Nanobody substitutions against a DUF7673 domain-containing protein

An asparagine on a helix stands out in this site on the target, a DUF7673 domain-containing protein: the starting nanobody meets it with hydrogen bonds from the backbone of its CDR3 loop. Every structure here comes from a model, and every effect on binding is predicted by scoring those structures, with nothing measured.

Target sequence: MEDRVRFALEKLLNVAHGDSGQSRRVANFILAWWNAEVHGGFDLTDLANLDRDVCEDMVTVFAWLAREEDVVYPDAYKPEIIQIIRRWRPHIEID

Starting nanobody: QVQLQESGGGLVQAGGSLRLSCTTSGFTSSIGLNSWFRQAPGEEREFVGAIGSLGGSTDYADSVEGRFTISRDNAKNTFYLQMNSLKTEDTAVYYCARADAGTAGGRRPEDWDVWGQGTQVTVSS

The two are predicted to dock like this:
Amino acid sequence: MEDRVRFALEKLLNVAHGDSGQSRRVANFILAWWNAEVHGGFDLTDLANLDRDVCEDMVTVFAWLAREEDVVYPDAYKPEIIQIIRRWRPHIEID
Amino acid sequence: QVQLQESGGGLVQAGGSLRLSCTTSGFTSSIGLNSWFRQAPGEEREFVGAIGSLGGSTDYADSVEGRFTISRDNAKNTFYLQMNSLKTEDTAVYYCARADAGTAGGRRPEDWDVWGQGTQVTVSS
Repeated sequence: MEDRVRFALEKLLNVAHGDSGQSRRVANFILAWWNAEVHGGFDLTDLANLDRDVCEDMVTVFAWLAREEDVVYPDAYKPEIIQIIRRWRPHIEID
Repeated sequence: QVQLQESGGGLVQAGGSLRLSCTTSGFTSSIGLNSWFRQAPGEEREFVGAIGSLGGSTDYADSVEGRFTISRDNAKNTFYLQMNSLKTEDTAVYYCARADAGTAGGRRPEDWDVWGQGTQVTVSS
């Protein structure tokens, strides 16, 4: 993962740790990647309810992910994603 | 509660180098983004660059790409702007900023929560 994509992902992770409606929608995007079966998907119409810069970061990450031949997960950010799960999916048990 | 303080500004000749520091004090979350902006007289604050919370990811304005480098030292709660190959158009007050959890941390000043007081950089010909 090149620095430009990693920085976009770190911005999205930072937004998702907030408590706003935008934070919730970005969390949905991250968690759909992490485990959609458990956490649900991302509603594409939510792009209309996000700041343009946030949408551009999602496009950057999505475009990179679309080029990967194998399944890849953002494992380097597992601690941050666990905190997002605790905030936005409080009824889901985390090992 | 979070406070930022810039240091290292001064007068330097064109083609020279200068390193700015931004020290963070007060409570901070483990997640957050840090950036540098600059403002020339009569201009709006302009994005210079940003660094991610995990310390490897950087983003730069086109006007400084390849000349400026942002780094951080988490043990000292400090991040840096290394400025090389300085030009007279780099003359400005330089500000550090922080976006705490929940903030987008984009290229606009309104994307950032906490600001330092600024340090003057003057590049002479």

That asparagine is the target's Asn14. The binder's CDR1 also rests against it, while CDR2 meets the target's Arg6, Phe7 and Glu10. Each candidate is made from the working design, the best so far, and compared with it. All substitutions are in the binder.

1. Gly106 in CDR3 only grazes the target's Asp53. What does G106Y do? Prediction: Affinity is computed to be far lower. The model finds no reliable pose, so the cause is uncertain, though the loop may lack room for a ring.

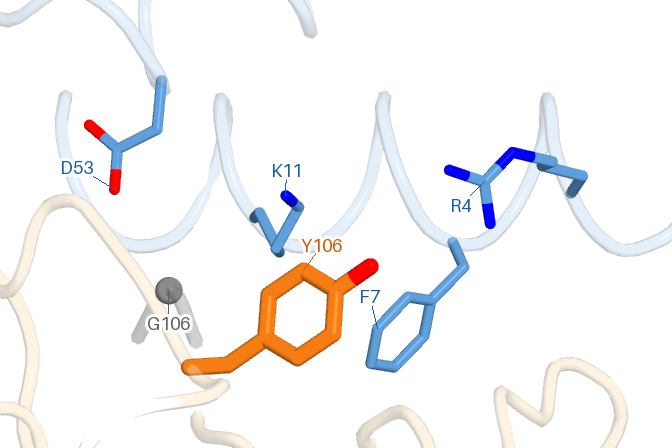
G106Y is shown with the old residue in gray, the new side chain in orange and the target's Arg4, Phe7, Lys11 and Asp53 in blue. These views use one predicted model apiece and draw its polar contacts as dashes; the text goes by what most predictions agree on, which may be fewer bonds.

2. Gly102 in CDR3 forms a backbone-to-backbone hydrogen bond with the target's Asn14. How does G102N fare? Prediction: This candidate is far inferior by the score and cannot be placed with confidence. Such a close approach of two backbones may require glycine.

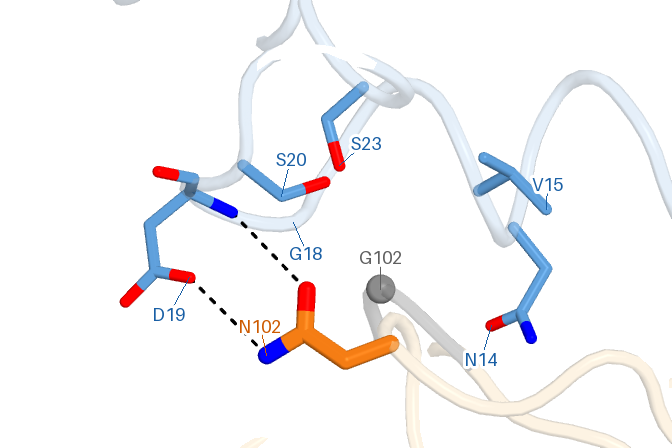
G102N appears near the target's Asn14, Val15, Gly18 and Ser23.

3. Leu33 in CDR1 lies against the target's Phe7 and Lys11. What follows from L33F? Prediction: Predicted affinity is lower, and no dependable pose emerges. Both side chains are hydrophobic, so the ring's size or rigidity may be the difficulty.

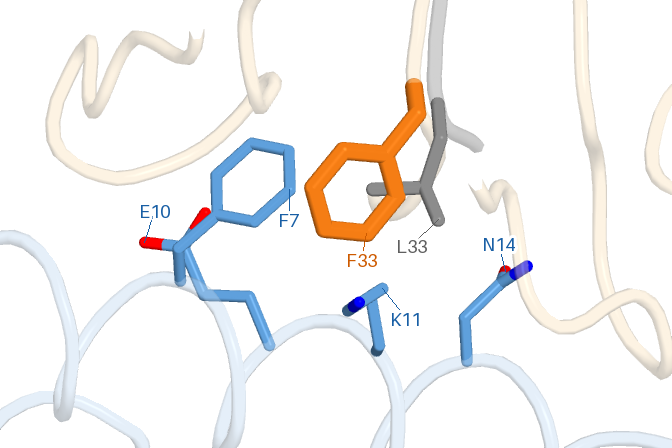
L33F is drawn with the target's Phe7, Glu10, Lys11 and Asn14.

4. Asp100 in CDR3 hydrogen-bonds through its backbone to the target's Asn14. How does D100L compare? Prediction: It is superior by the score and becomes the working design. Leu100 keeps the same bond, so the contacts do not explain the gain. Shedding a negative charge near an acidic target is one possible reason.

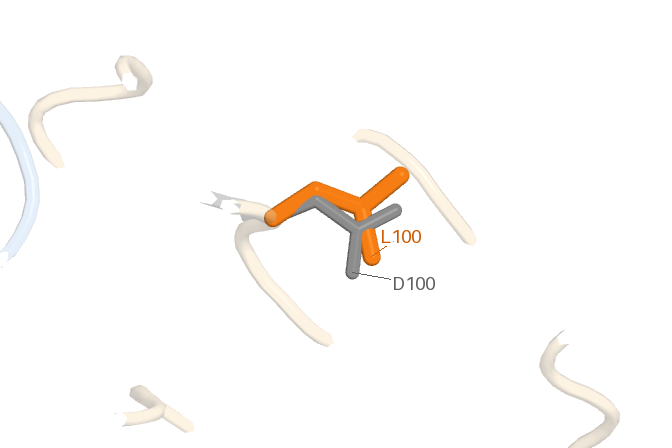
D100L is shown with no target residue close enough to draw.

5. Leu33 now touches the target's Lys11 and Asn14, and the backbone of Thr103 in CDR3 bonds to that same asparagine. What happens with L33F and T103S together? Prediction: The pair has far lower predicted affinity and no trustworthy pose. L33F was already unfavorable alone; T103S may add to the cost, but its share is not isolated.

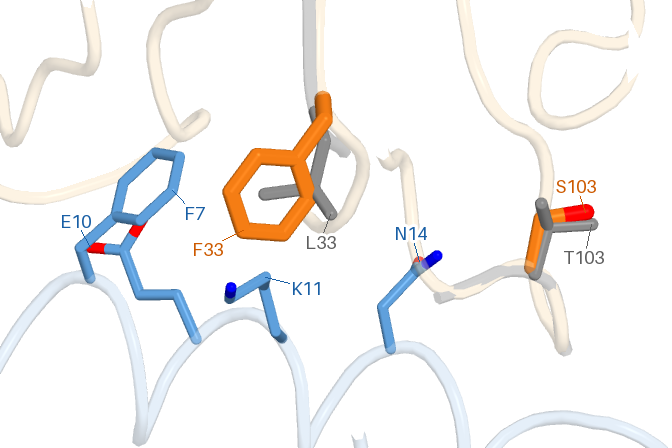
L33F and T103S appear with the target's Phe7, Glu10, Lys11 and Asn14.

6. In CDR2, Gly52 brushes the target's Phe7 and Glu10, while the backbone of Ser53 bonds to that glutamate. What comes of G52S with S53N? Prediction: Predicted affinity is higher, and both substitutions join the working design. Ser52 settles against both target residues and hydrogen-bonds to Glu10, Asn53 makes no lasting contact, and the binder's Leu33 regains the target's Phe7. A small hydroxyl beside a carboxylate plausibly helps, although neither substitution can be credited alone.

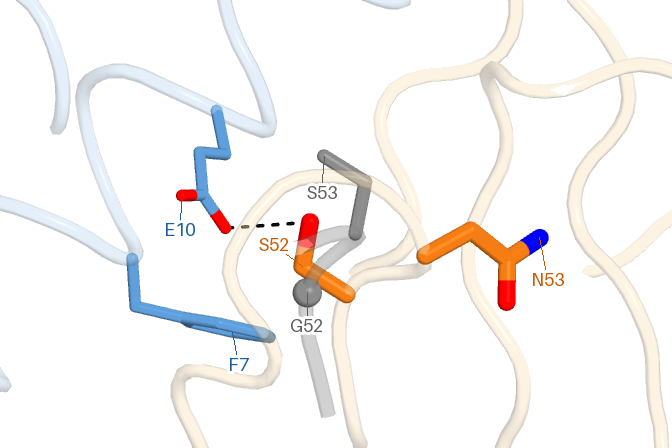
G52S and S53N are shown beside the target's Phe7 and Glu10.

7. Ser57 in CDR2 rests on the target's Arg6 and Phe7 and hydrogen-bonds to its Glu10. Does S57T change the ranking? Prediction: The two are about level by the score, so Ser57 stays. Threonine keeps those interactions, presumably because it also has a hydroxyl, though the binder's Ala50 loses touch with the target's Phe7.

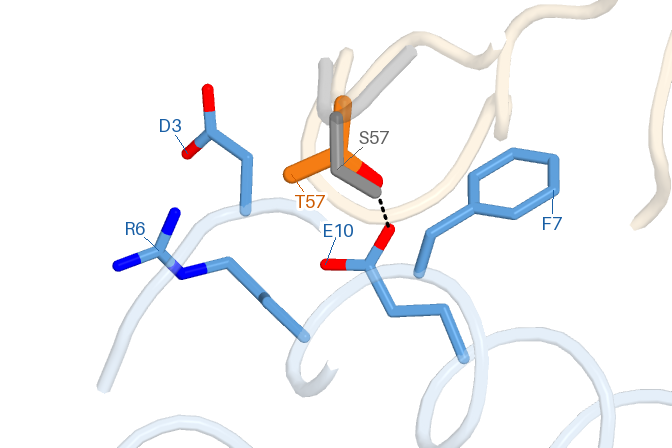
S57T is drawn with the target's Asp3, Arg6, Phe7 and Glu10.

8. In CDR3, the backbone of Leu100 bonds to the target's Asn14, and Arg108 now scarcely reaches the target's Asp53. Where do L100R and R108S leave the design? Prediction: By the score, the candidate is inferior. Arg100 retains the backbone bond, but Ser108 has no consistent partner, and the binder's Leu33 and Leu54 lose the target's Asn14 and Tyr77, respectively. This suggests a shifted fit, which either substitution could cause.

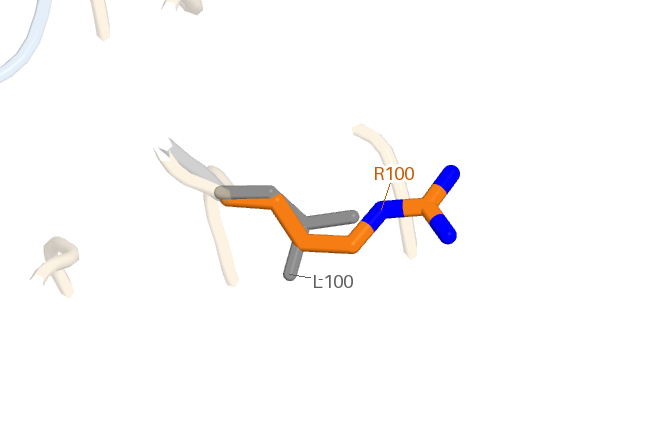
L100R appears with no target residue near enough to include.

9. Ala99 in CDR3 makes only glancing contact with the target's Asn14. What is the effect of A99Y? Prediction: Expected affinity is much lower, and the pose is unresolved. A large ring here may crowd the loops gathered around that asparagine.

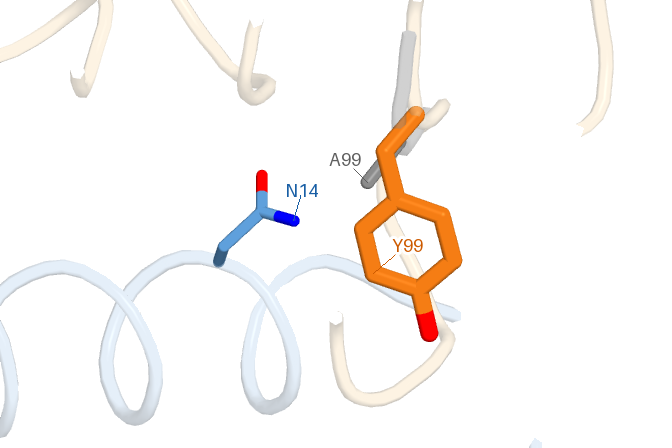
A99Y is shown next to the target's Asn14.

10. Gly32 in CDR1 bonds through its backbone to the target's Asn14, and Gly105 in CDR3 skims the target's Lys11. How does G32N with G105P rank? Prediction: It is inferior by the score. Pro105 leans on the lysine, but Asn32 has no stable contact. The target's Glu10 trades its bond with the binder's Ser52 for bonds to the Asn53 and Leu54 backbones. Leu54 also stops packing against the target's Glu10 and Leu13, while the binder's Ile31 gains the target's Glu80. The lost bond at position 32 may matter, but the substitutions are not separated.

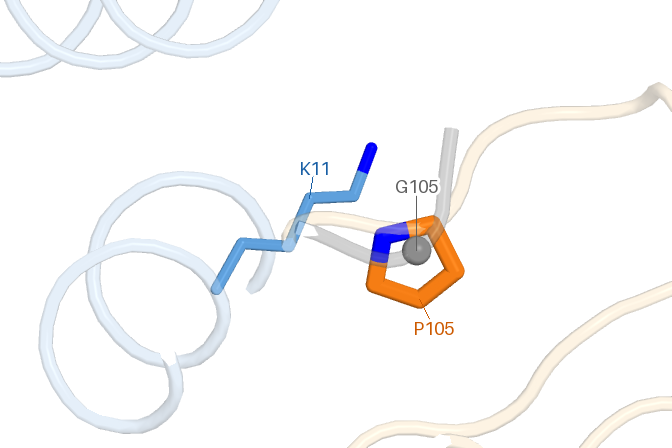
G105P is drawn beside the target's Lys11.

11. Gly105 still only skims the target's Lys11. What about G105V? Prediction: Predicted affinity is higher, so Val105 enters the working design. It packs against the lysine, probably using the hydrocarbon stretch of that side chain. Elsewhere, the binder's Ser57 adds a backbone bond to the target's Glu10, while Leu33 and Leu54 give up the target's Lys11 and Tyr77, respectively.

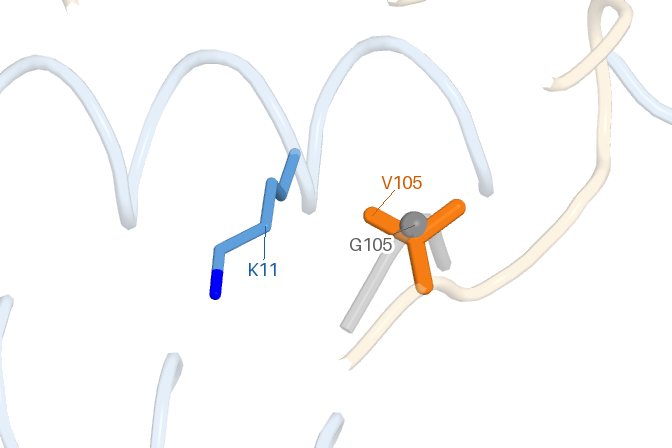
G105V is shown with the target's Lys11.

12. Ile31 in CDR1 sits against the target's Asn14 and His17, while Ser57 touches the target's Arg6 and Phe7 and bonds to its Glu10. What results from I31M plus S57R? Prediction: The score rates this candidate far inferior, and its placement is uncertain. Arginine may be too long for the serine's niche, though a cost from Met31 cannot be excluded.

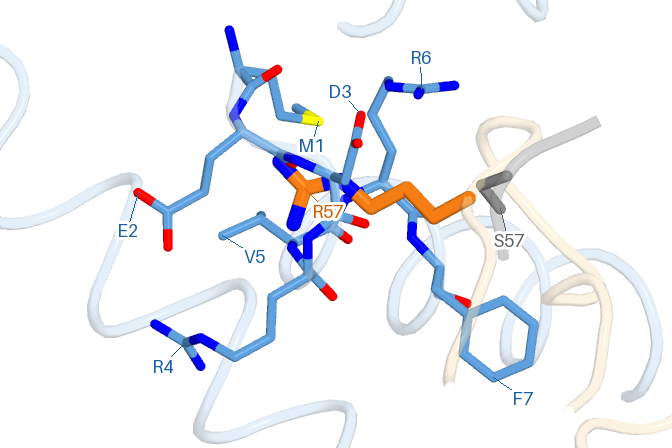
S57R is laid onto the earlier design's pose, beside target residues including Asp3, Arg6 and Phe7.

13. Ser57, tucked against the target's Arg6 and Phe7, bonds to the target's Glu10 through both hydroxyl and backbone. How does S57K perform? Prediction: Modelled affinity is far lower. Lys57 keeps the packing and forms a salt bridge with the target's Asp3, but it loses the Glu10 bonds and brings positive charge close to Arg6. The binder's Ala50 also leaves the target's Phe7. The salt bridge apparently cannot repay these costs.

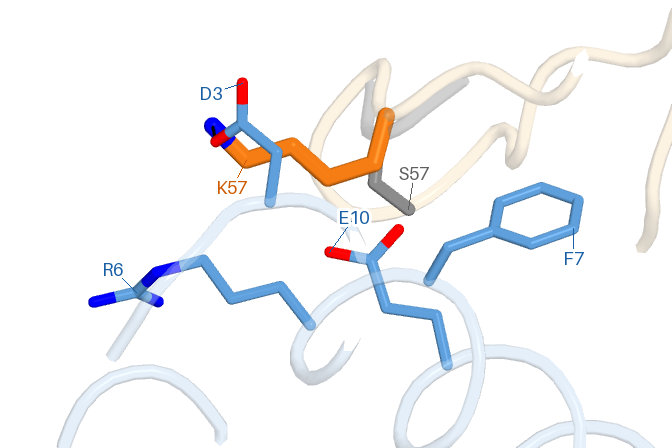
S57K appears among the target's Asp3, Arg6, Phe7 and Glu10.

14. Gly102 pairs its backbone with that of the target's Asn14, and Gly106 lightly touches the target's Asp53. What do G102Y and G106S produce? Prediction: The result is far inferior by the score. Tyr102 still bonds to the asparagine and reaches the target's His17 and Gly18, and Ser106 packs against the aspartate. The binder's Leu33 and Leu54 recover the target's Lys11 and Tyr77. However, the backbone-to-backbone pairing and Leu100's bond to Asn14 are gone. Together with G102N, this suggests that position 102 needs glycine, although Ser106 may contribute.

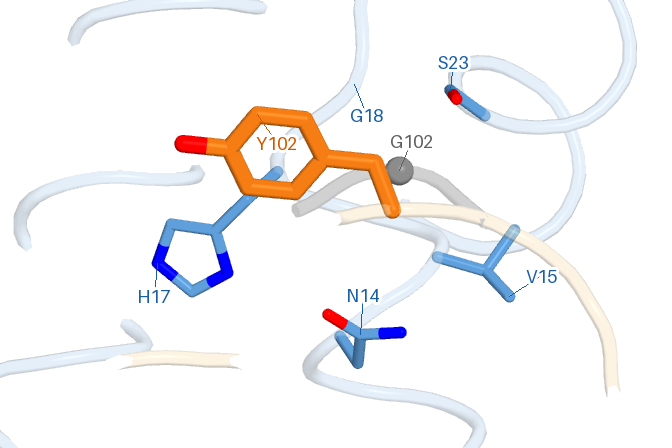
G102Y is drawn with the target's Asn14, Val15, His17, Gly18 and Ser23.

15. Ser52 touches and hydrogen-bonds to the target's Glu10, and Leu100's backbone bonds to the target's Asn14. How do S52Y and L100T fare together? Prediction: Computed affinity is much lower. Thr100 keeps the backbone bond. Tyr52 still touches the glutamate but bonds instead to the target's Glu80, and the binder's Arg108 regains a salt bridge to the target's Asp53. The binder's Ile31 loses the target's Asn14, and Leu54 loses the target's Glu10 and Leu13. The ring may displace its neighbors, but removing Leu100 could also be costly.

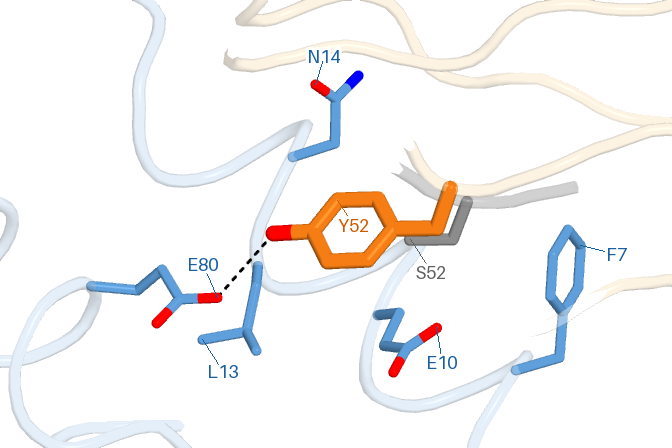
S52Y is shown with the target's Phe7, Glu10, Leu13, Asn14 and Glu80.

16. The backbone of Gly32 hydrogen-bonds to the target's Asn14. What does G32Y bring? Prediction: By the score it is far inferior. Tyr32 hardly meets the asparagine, and the binder's Ser57 loses its backbone bond to the target's Glu10, although Leu33 regains the target's Lys11. As with Asn32, a side chain here seems to hinder the backbone's approach.

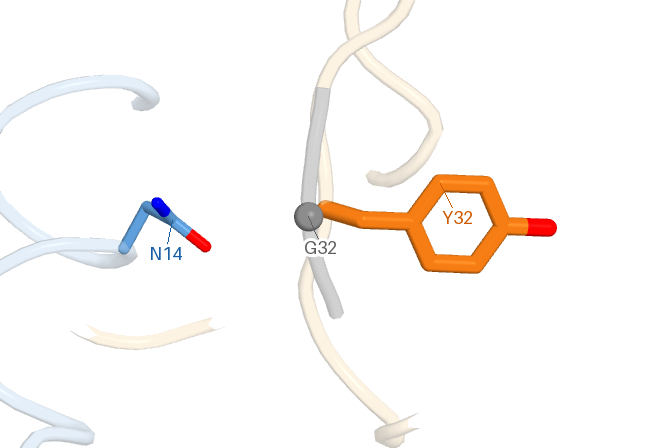
G32Y appears beside the target's Asn14.

The best design overall is candidate 11, which carries G52S, S53N, D100L and G105V. Its predicted affinity is far higher than that of the starting nanobody, and its interface is modelled with confidence.

Final nanobody: QVQLQESGGGLVQAGGSLRLSCTTSGFTSSIGLNSWFRQAPGEEREFVGAISNLGGSTDYADSVEGRFTISRDNAKNTFYLQMNSLKTEDTAVYYCARALAGTAVGRRPEDWDVWGQGTQVTVSS

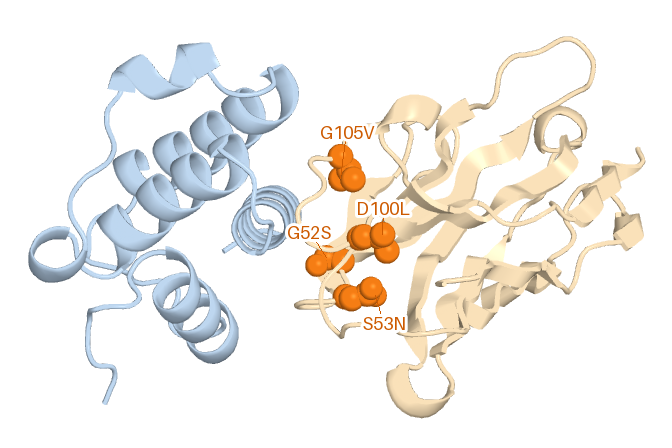
The whole final complex shows the target in pale blue and the binder in pale orange, with side chains that differ from the start as orange spheres.

The predictions favor a binder that surrounds the target's Asn14 with backbone hydrogen bonds from positions 32, 100, 102 and 103, keeping glycine at 32 and 102. At the target's Glu10, they favor small hydroxyl side chains: serine at binder position 52, tested together with Asn53, and serine or threonine at 57. Moderately sized aliphatic residues supply much of the packing, with Ile31 at the target's His17, Leu33 at its Phe7, Leu54 at its Leu13 and Val105 at its Lys11. Leucine is also preferred to aspartate at 100, for reasons the contacts leave open.

The predictions disfavor lysine at binder position 57, phenylalanine at 33 and tyrosine at 32, 99 or 106. Paired substitutions also cast doubt on arginine at 57 and tyrosine at 52 or 102. New contacts are not expected to pay off when they cost the hydrogen bonds to the target's Asn14 and Glu10.